# Minibinder variants against Spiroplasma thioredoxin

The target was thioredoxin from Spiroplasma.

Target sequence: MHNESKIKHINSITEVDQLLNSGKITVIDFSAEWCGPCKMLGPRFEKVANDTKHNNINFIKIDVDSAKELANKYEIQSIPTLIYFNKKGKEVKKTFGLVAEKDINNIIEEIEKEK

Starting binder sequence: NNSAEAALKKRLERLFDKYFKLGMVEYKKAMKIAKKVPKKKSKKDRKKGKKAKKFFRKAEKHFAKIPFNELIKPKLQVLANLQLKVHMTQRDLQ

Predicted complex (target, then binder):
């Protein structure tokens, strides 16, 4: 109960599309269990997702091994990859590899300033 | 100090290079076999795919011994990119 994650684990294109159309900012982490940098990013992504200032943001984690169709749709060529969507469901930013928690927060803040 | 961090980084790089090299030996074996498995598979082709998967698993066991540490982040990213290709090839053999 106390450790409930705000990260949604998704393997369906339909579920992703529904969240992108929700009117919320969405951040997707493409990852895998065997990926060293992904395992290092995970706790950072979790901490950002669980910060109460981001309660109205969709945080998604997609396992490229179990969600091949999603990895193909978004043309994933390396992991981890973070993709950021604004409230209108449009992709506005993409980052490759391990990034700092601060970088994730800064990108979200920039998107939140959009009208 | 920078000396202690540099010594740790060098140790991590040696561990990475050791297990990366060992994993690559198995990966190359798997890829040689995988190139010979057609999309339309006979009974012999399914046995080849199973043999290739065995070598992919051996490669992953070696890679799993590599420590995850930010001091070798560029090397870890190179490995992650290779592993993505390896895992995609392994699925194609099913």
């Amino acid at each position: 109960m106390h450790n409930e994650s705000k990260i949604k684990h998704i393997n369906s294109i339909t579920e992703v599309d529904q969240l992108l159309n929700s009117g919320k900012i969405t951040v997707i982490d493409f990852s895998a269990e065997w990926c060293g940098p992904c395992k290092m990013l995970g706790p950072r992504f979790e901490k950002v997702a669980n910060d109460t200032k981001h309660n109205n943001i969709n945080f998604i984690k997609i396992d490229v091994d179990s969600a091949k169709e999603l990895a193909n749709k978004y043309e994933i060529q390396s992991i981890p990859t973070l993709i950021y969507f604004n409230k209108k469901g449009k992709e506005v930013k993409k980052t490759f590899g391990l990034v700092a928690e601060k970088d994730i927060n800064n990108i979200i803040e920039e998107i939140e300033k959009e009208k | 100090n920078n000396s202690a961090e540099a010594a740790l980084k060098k140790r991590l790089e040696r561990l990475f290079d050791k297990y990366f090299k060992l994993g690559m030996v198995e990966y190359k074996k798997a890829m040689k076999i995988a190139k010979k498995v057609p999309k339309k598979k006979s009974k012999k082709d399914r046995k080849k795919g199973k043999k290739a998967k065995k070598f992919f698993r051996k490669a992953e066991k070696h890679f799993a011994k590599i420590p995850f540490n930010e001091l070798i982040k560029p090397k870890l990213q190179v490995l992650a990119n290779l592993q993505l290709k390896v895992h995609m090839t392994q699925r194609d053999l099913q």

All structures and binding outcomes described here were computed, not measured.

## Candidate 1: L76Y+R91H

Given L76Y+R91H in binder helix 3, the model expected much weaker binding than for the starting design, which remained the reference. Y76 lay against target P37, as leucine had. R91 had hydrogen-bonded to the backbone of target D65, whereas H91 rested on target K68. Binder E70 also lost its salt bridge to target R44. Neither mutation could be blamed individually.

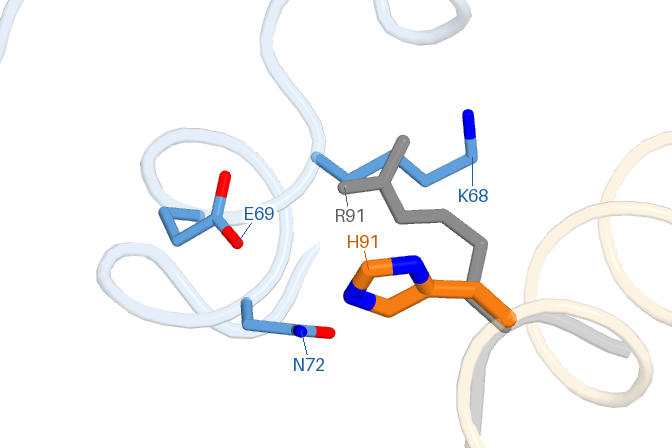
R91H near target K68, E69 and N72, with the old binder laid onto the new pose, the old side chain gray, the new one orange and target residues blue. The close-ups each come from a single predicted structure, whose polar contacts are dashed; a bond that most other predictions lack is treated as absent in the text.

## Candidate 2: A80T

The likely effect of A80T was a large drop in predicted binding. In helix 3, alanine had sat against target P37; threonine met target C35 and I79 instead, and binder E70 lost contact with target M40. This spot may have had too little room for a branched side chain. A80 was retained.

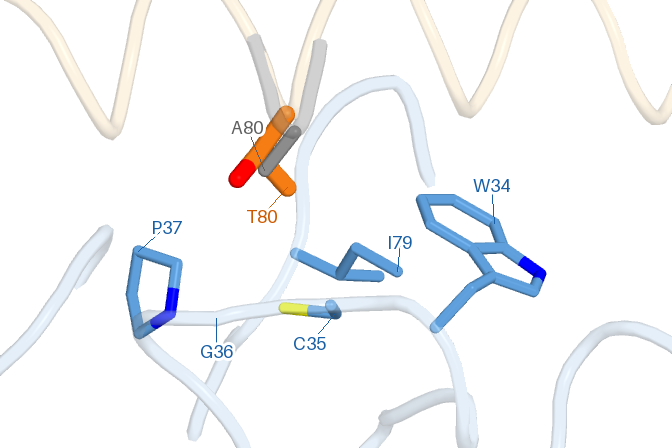
A80T beside target C35, P37 and I79.

## Candidate 3: Q77L

Under Q77L, the interface was predicted to become much weaker. Binder Q77, in helix 3, had touched target P37 and hydrogen-bonded to the backbone of target I79. Leucine's side chain cannot form that bond, a plausible cause, although the variant could not be placed reliably enough to examine its contacts. The reference stood.

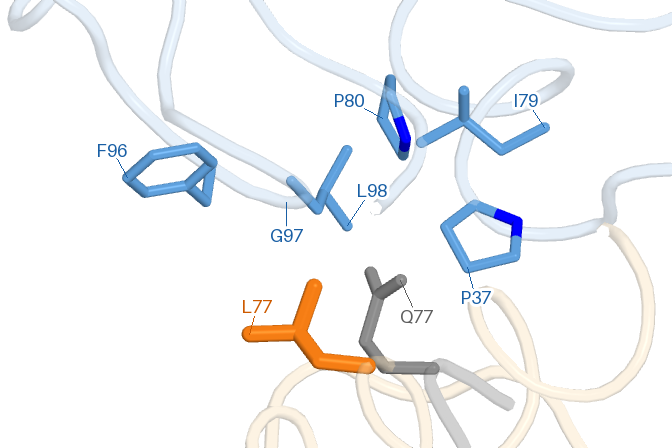
Binder Q77L with target P37, I79 and L98.

## Candidate 4: Q83R

In simulations of the complex, the Q83R variant was predicted to bind more favorably than the reference. Arginine preserved this helix 3 position's contact with target W34 and added a hydrogen bond to that residue's backbone, probably helped by its longer reach. Binder F68, A80 and N81 gained contacts with target W34, C35 and S78, respectively. This candidate became the reference.

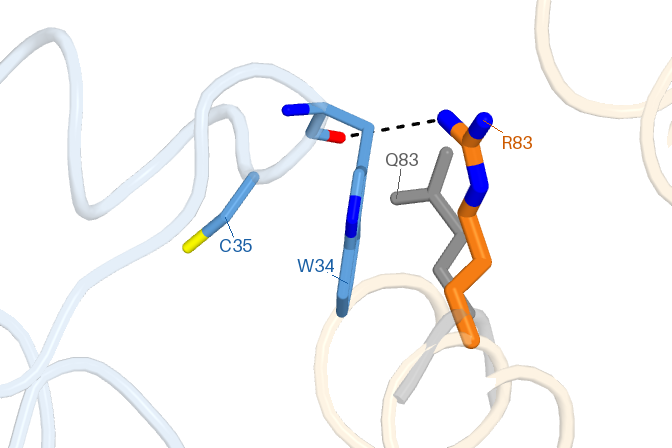
Q83R next to target W34 and C35.

## Candidate 5: F68D

Given F68D, the model expected essentially unaltered binding. The binder's loop phenylalanine had covered target W34, C35, G36 and K39. Aspartate still touched target G36 and formed a salt bridge with target K39, so charge pairing may have offset the reduced packing. The mutation was not carried forward.

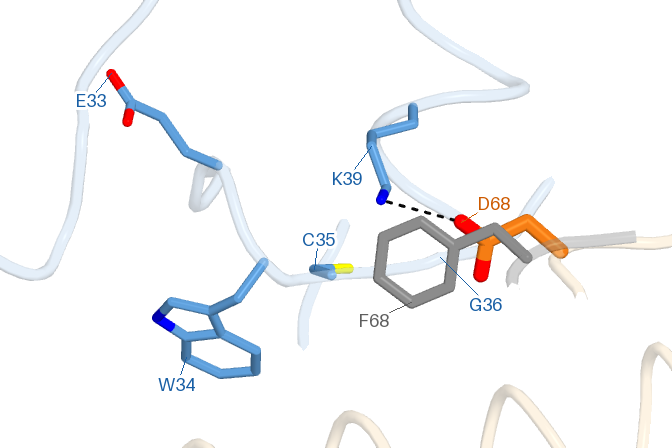
F68D alongside target W34, C35, G36 and K39.

## Candidate 6: K73L+R91D

The predicted effect of K73L+R91D, both in helix 3, was stronger binding. L73 kept lysine's contact with target L98 and also reached target P37, a nonpolar pair suited to leucine. R91 had leaned on target K68 in the reference, whereas D91 only grazed it, and binder M88 gained contacts with target K68 and A71. Better hydrophobic packing was a plausible cause, but neither mutation was tested alone. Both joined Q83R in the reference.

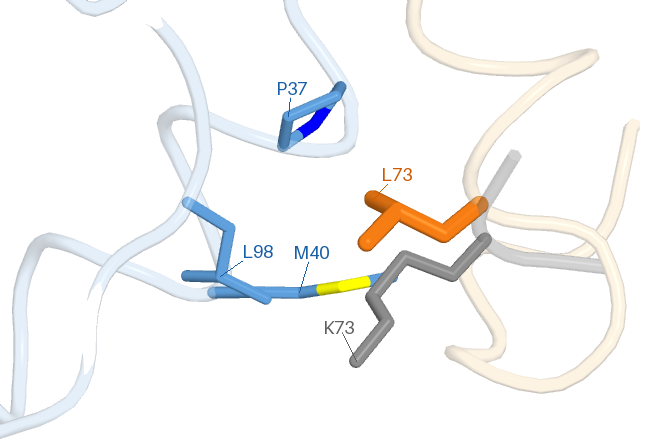
K73L among target P37, M40 and L98.

## Candidate 7: N69W+N81H

Under N69W+N81H, the modelled interface became much weaker. Binder loop position 69 only brushed target M40, before and after. In helix 3, H81 exchanged asparagine's contact with target S78 for a hydrogen bond to the backbone of target Q77, while binder L84 gained target W34 and lost target I76. These modest shifts did not explain so large a decline. Neither mutation was kept.

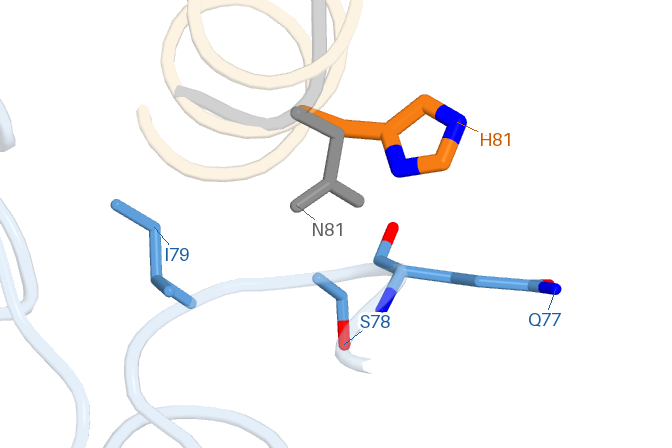
N81H facing target Q77, S78 and I79.

## Candidate 8: Q77I

In simulations, the Q77I variant was predicted to bind far less favorably than the reference. Isoleucine stayed against target P37 but gave up the hydrogen bond to the backbone of target I79, and binder E70 lost its salt bridge. Binder N81 picked up a bond to the same backbone residue, apparently an inadequate substitute. Glutamine was retained.

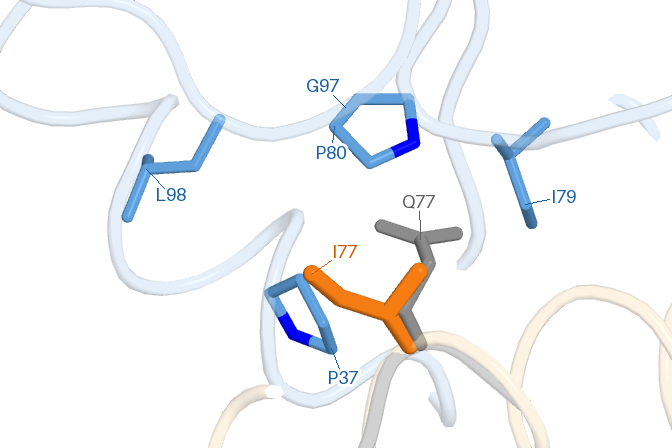
Binder Q77I near target P37, I79 and P80.

## Candidate 9: L76Q+Q77I

Given L76Q+Q77I, the model expected greatly diminished binding. Both original helix 3 residues had contacted target P37, and the variant's placement was too uncertain to show what replaced those contacts. Since Q77I alone had been very costly, the effect of a polar residue at binder position 76 remained unknown. The reference was unchanged.

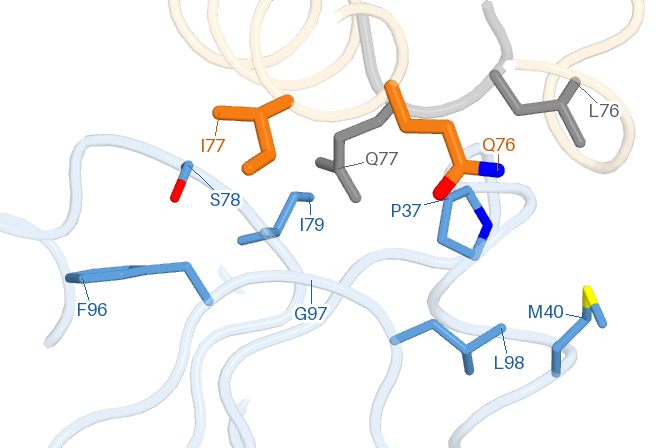
L76Q+Q77I with target P37, M40, I79 and L98.

## Candidate 10: E70Q+R83V

The likely effect of E70Q+R83V was much weaker computed binding. In the binder loop, neutral Q70 still touched target M40 but lost the salt bridge to target R44 and the contact with target L98. V83 lay against target W34 without arginine's bond to its backbone. Either polar loss could have contributed, and the pair was dropped.

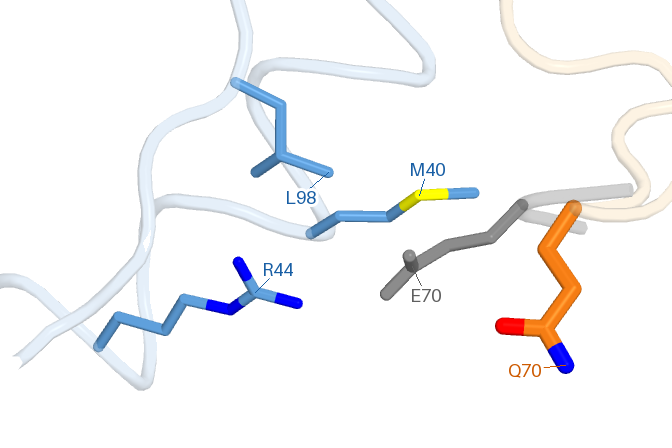
E70Q beside target M40, R44 and L98.

## Candidate 11: F68Y

Under F68Y, the interface was predicted to stay about as strong. Tyrosine kept the contacts with target G36 and K39, lost target C35 and hydrogen-bonded to the backbone of target W34. Together with F68D, this suggested that the loop position could trade some packing for a polar interaction. F68 stayed in the reference.

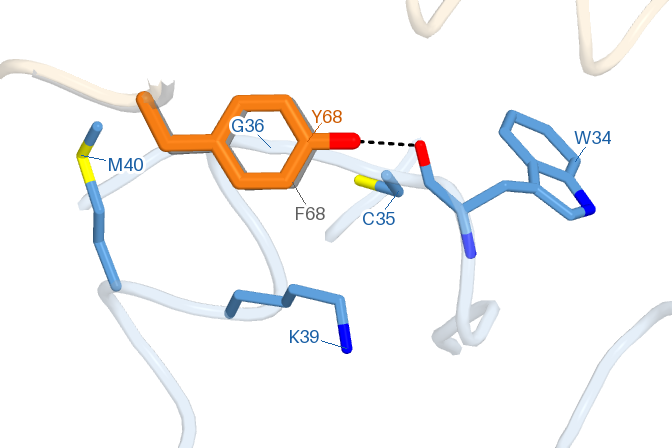
F68Y next to target W34, C35, G36 and K39.

## Candidate 12: R83Q+D91N

In simulations, the R83Q+D91N variant was predicted to bind less favorably than the reference. The restored glutamine touched target W34 but made no bond to its backbone, while N91 sat more firmly against target K68 than aspartate had. Candidate 4 pointed to the loss of arginine as the likelier cause, though D91N was not isolated. Neither mutation was adopted.

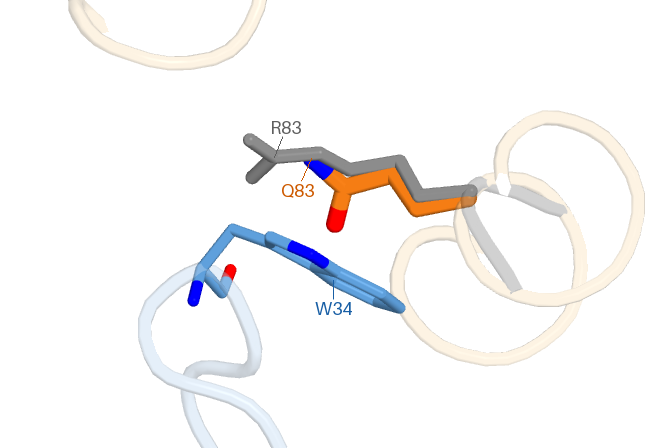
R83Q beside target W34.

## Candidate 13: E70S

Given E70S, the model expected diminished binding. The short, uncharged serine maintained contact with target M40 but neither reached target L98 nor paired with target R44. As a single mutation, it supported a role for glutamate's charge, its length or both. E70 was retained.

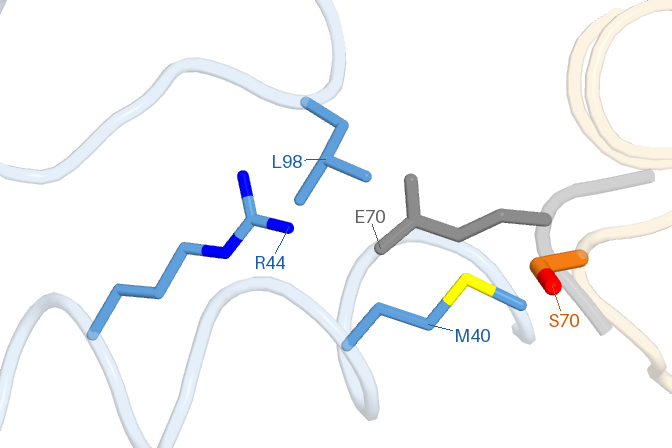
E70S near target M40, R44 and L98.

## Candidate 14: L84W+M88F

The expected effect of L84W+M88F, both in helix 3, was weaker binding. L84 had nestled against target V64, I76, Q77, S78 and I79; tryptophan added target W34 but lost target S78. F88 kept methionine's contact with target K68 but not target A71. Binder H87 also lost its hydrogen bond to target D65, suggesting that the bulkier rings disturbed their neighbors. The reference stood.

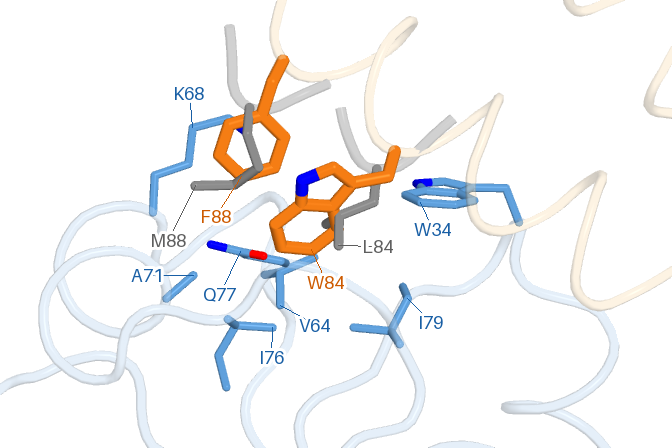
L84W+M88F among target W34, V64, K68, A71 and I76.

## Candidate 15: E70Y

Under E70Y, the computed interface became much weaker. Like serine, tyrosine touched target M40 while losing target L98 and the salt bridge to target R44. Farther away, binder H87 lost its hydrogen bond to target W34, and binder F68 left target C35. The large ring may have compounded the missing charge by shifting the binder. It was not kept.

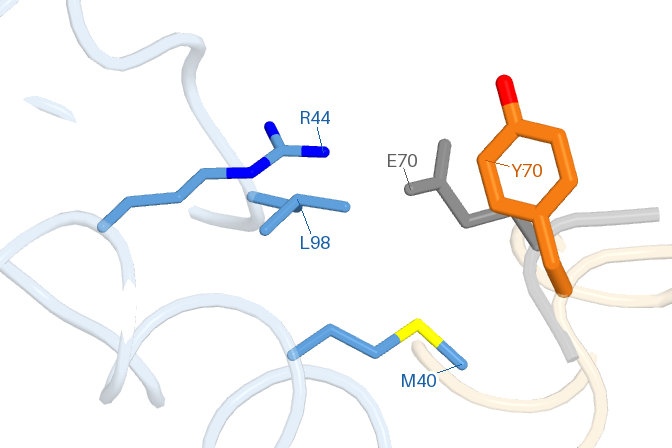
E70Y with target M40, R44 and L98.

## Candidate 16: Q77H

In simulations, the Q77H variant was predicted to bind less favorably than the reference. Histidine touched target P37 and G97 and hydrogen-bonded to the backbone of target L98 instead of target I79. Keeping a backbone bond may explain why the penalty was milder than with leucine or isoleucine. Glutamine remained in place.

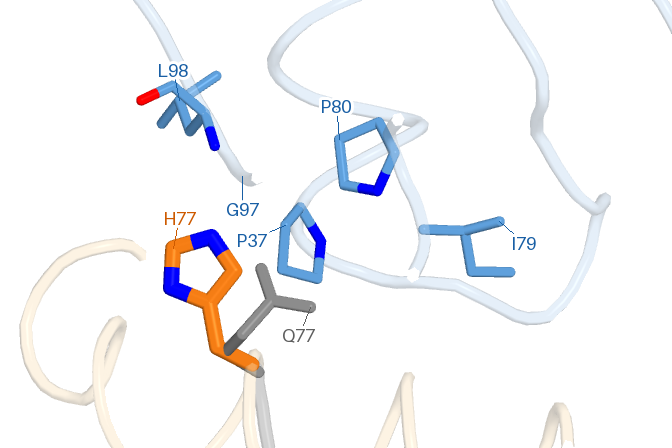
Binder Q77H among target P37, I79, G97 and L98.

## Candidate 17: E60M+M88W

Given E60M+M88W, the model expected reduced binding. E60, in binder helix 2, had only skimmed target W34, and methionine made no lasting contact. W88 met target K68 and A71 as M88 had, but binder H87 lost its packing and hydrogen bond with target W34. Crowding by the ring would be consistent with candidate 14, although neither candidate isolated position 88. The pair was dropped.

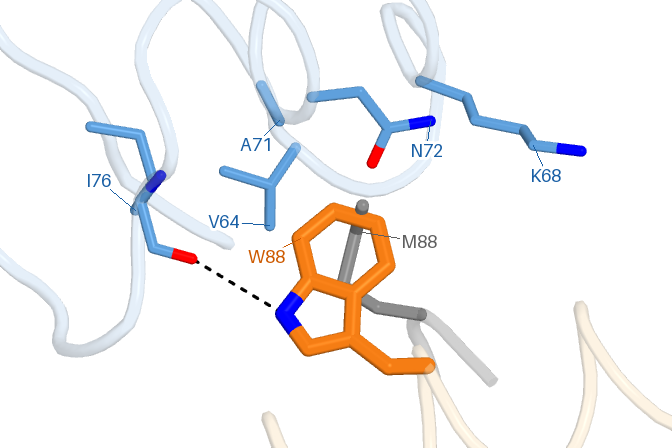
M88W near target V64, K68, A71 and I76.

## Candidate 18: Q90M

The likely effect of Q90M was stronger predicted binding. Neither side chain at this helix 3 position touched the target consistently. Elsewhere, binder N81 gained a hydrogen bond to the backbone of target I79, binder L84 met target W34 and binder D91 met target K68, while binder E70 left target L98. Each shift had also appeared in lower-ranked candidates, so the contacts did not explain the gain. Q90M entered the reference.

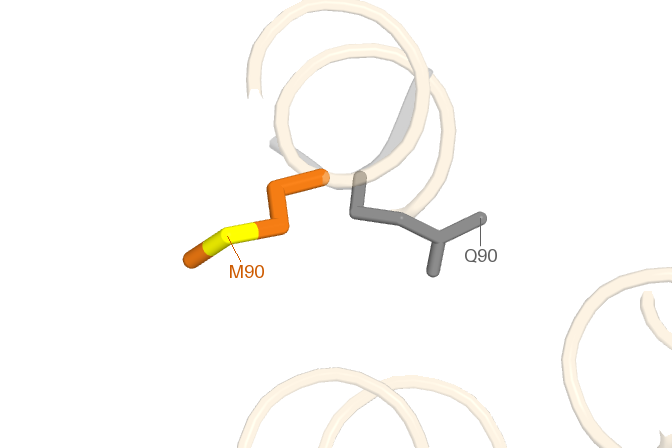
Q90M, with no target residue close enough to be drawn.

## Candidate 19: Q77I+H87I

Under Q77I+H87I, the interface was predicted to become much weaker. I77 again lacked the bond to the backbone of target I79. In helix 3, H87 had hydrogen-bonded to target W34 and D65, whereas isoleucine merely rested against target W34 and K68. Binder E70 lost its salt bridge too. Because Q77I was very costly alone, the share due to H87I was unclear. Neither was kept.

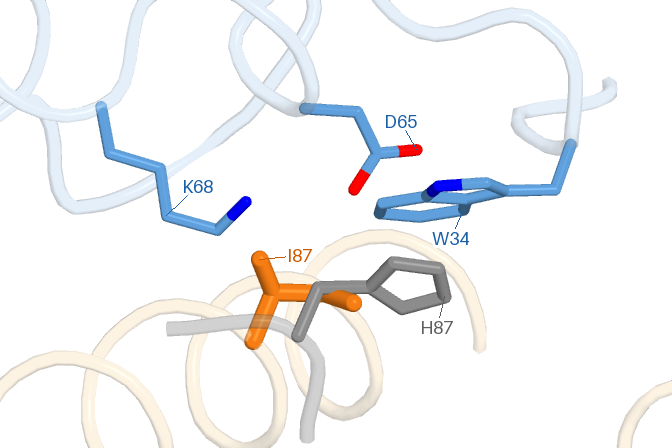
H87I beside target W34, D65 and K68.

## The final design

The best design was candidate 18, which carried K73L+Q83R+Q90M+R91D. It was predicted to bind far more favorably than the starting design, with a confidently modelled interface.

Final binder sequence: NNSAEAALKKRLERLFDKYFKLGMVEYKKAMKIAKKVPKKKSKKDRKKGKKAKKFFRKAEKHFAKIPFNELILPKLQVLANLRLKVHMTMDDLQ

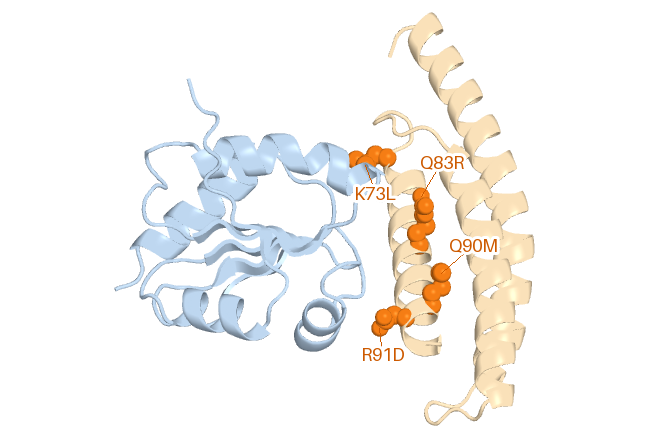
The whole final complex, with the target pale blue, the binder pale orange and side chains that differ from the start shown as orange spheres.

## What the predictions favored

The predictions favored a binder helix that combined compact nonpolar packing with hydrogen bonds to the target's loop backbone. Binder position 77 was best as glutamine, bonded to target I79, and position 83 as arginine, bonded to target W34. In the preceding binder loop, position 70 favored glutamate opposite target R44, while position 68 accepted phenylalanine, tyrosine or aspartate about equally.

Binder leucines 73 and 76 covered target P37, and the small A80 fitted against target C35. Binder L84 and M88 lay on the patch around target V64, K68, A71 and I76, while binder H87 bridged target W34 and D65. Apart from A80, these residues were tested only in paired mutations, as was binder D91, so their individual value was less certain. Methionine was favored at binder position 90 without a clear structural reason.

The predictions argued against replacing binder Q77, especially with a nonpolar residue, removing the charge at 70, giving up arginine at 83 or placing threonine at 80. More tentatively, they disfavored large aromatic rings at binder positions 76, 84 and 88.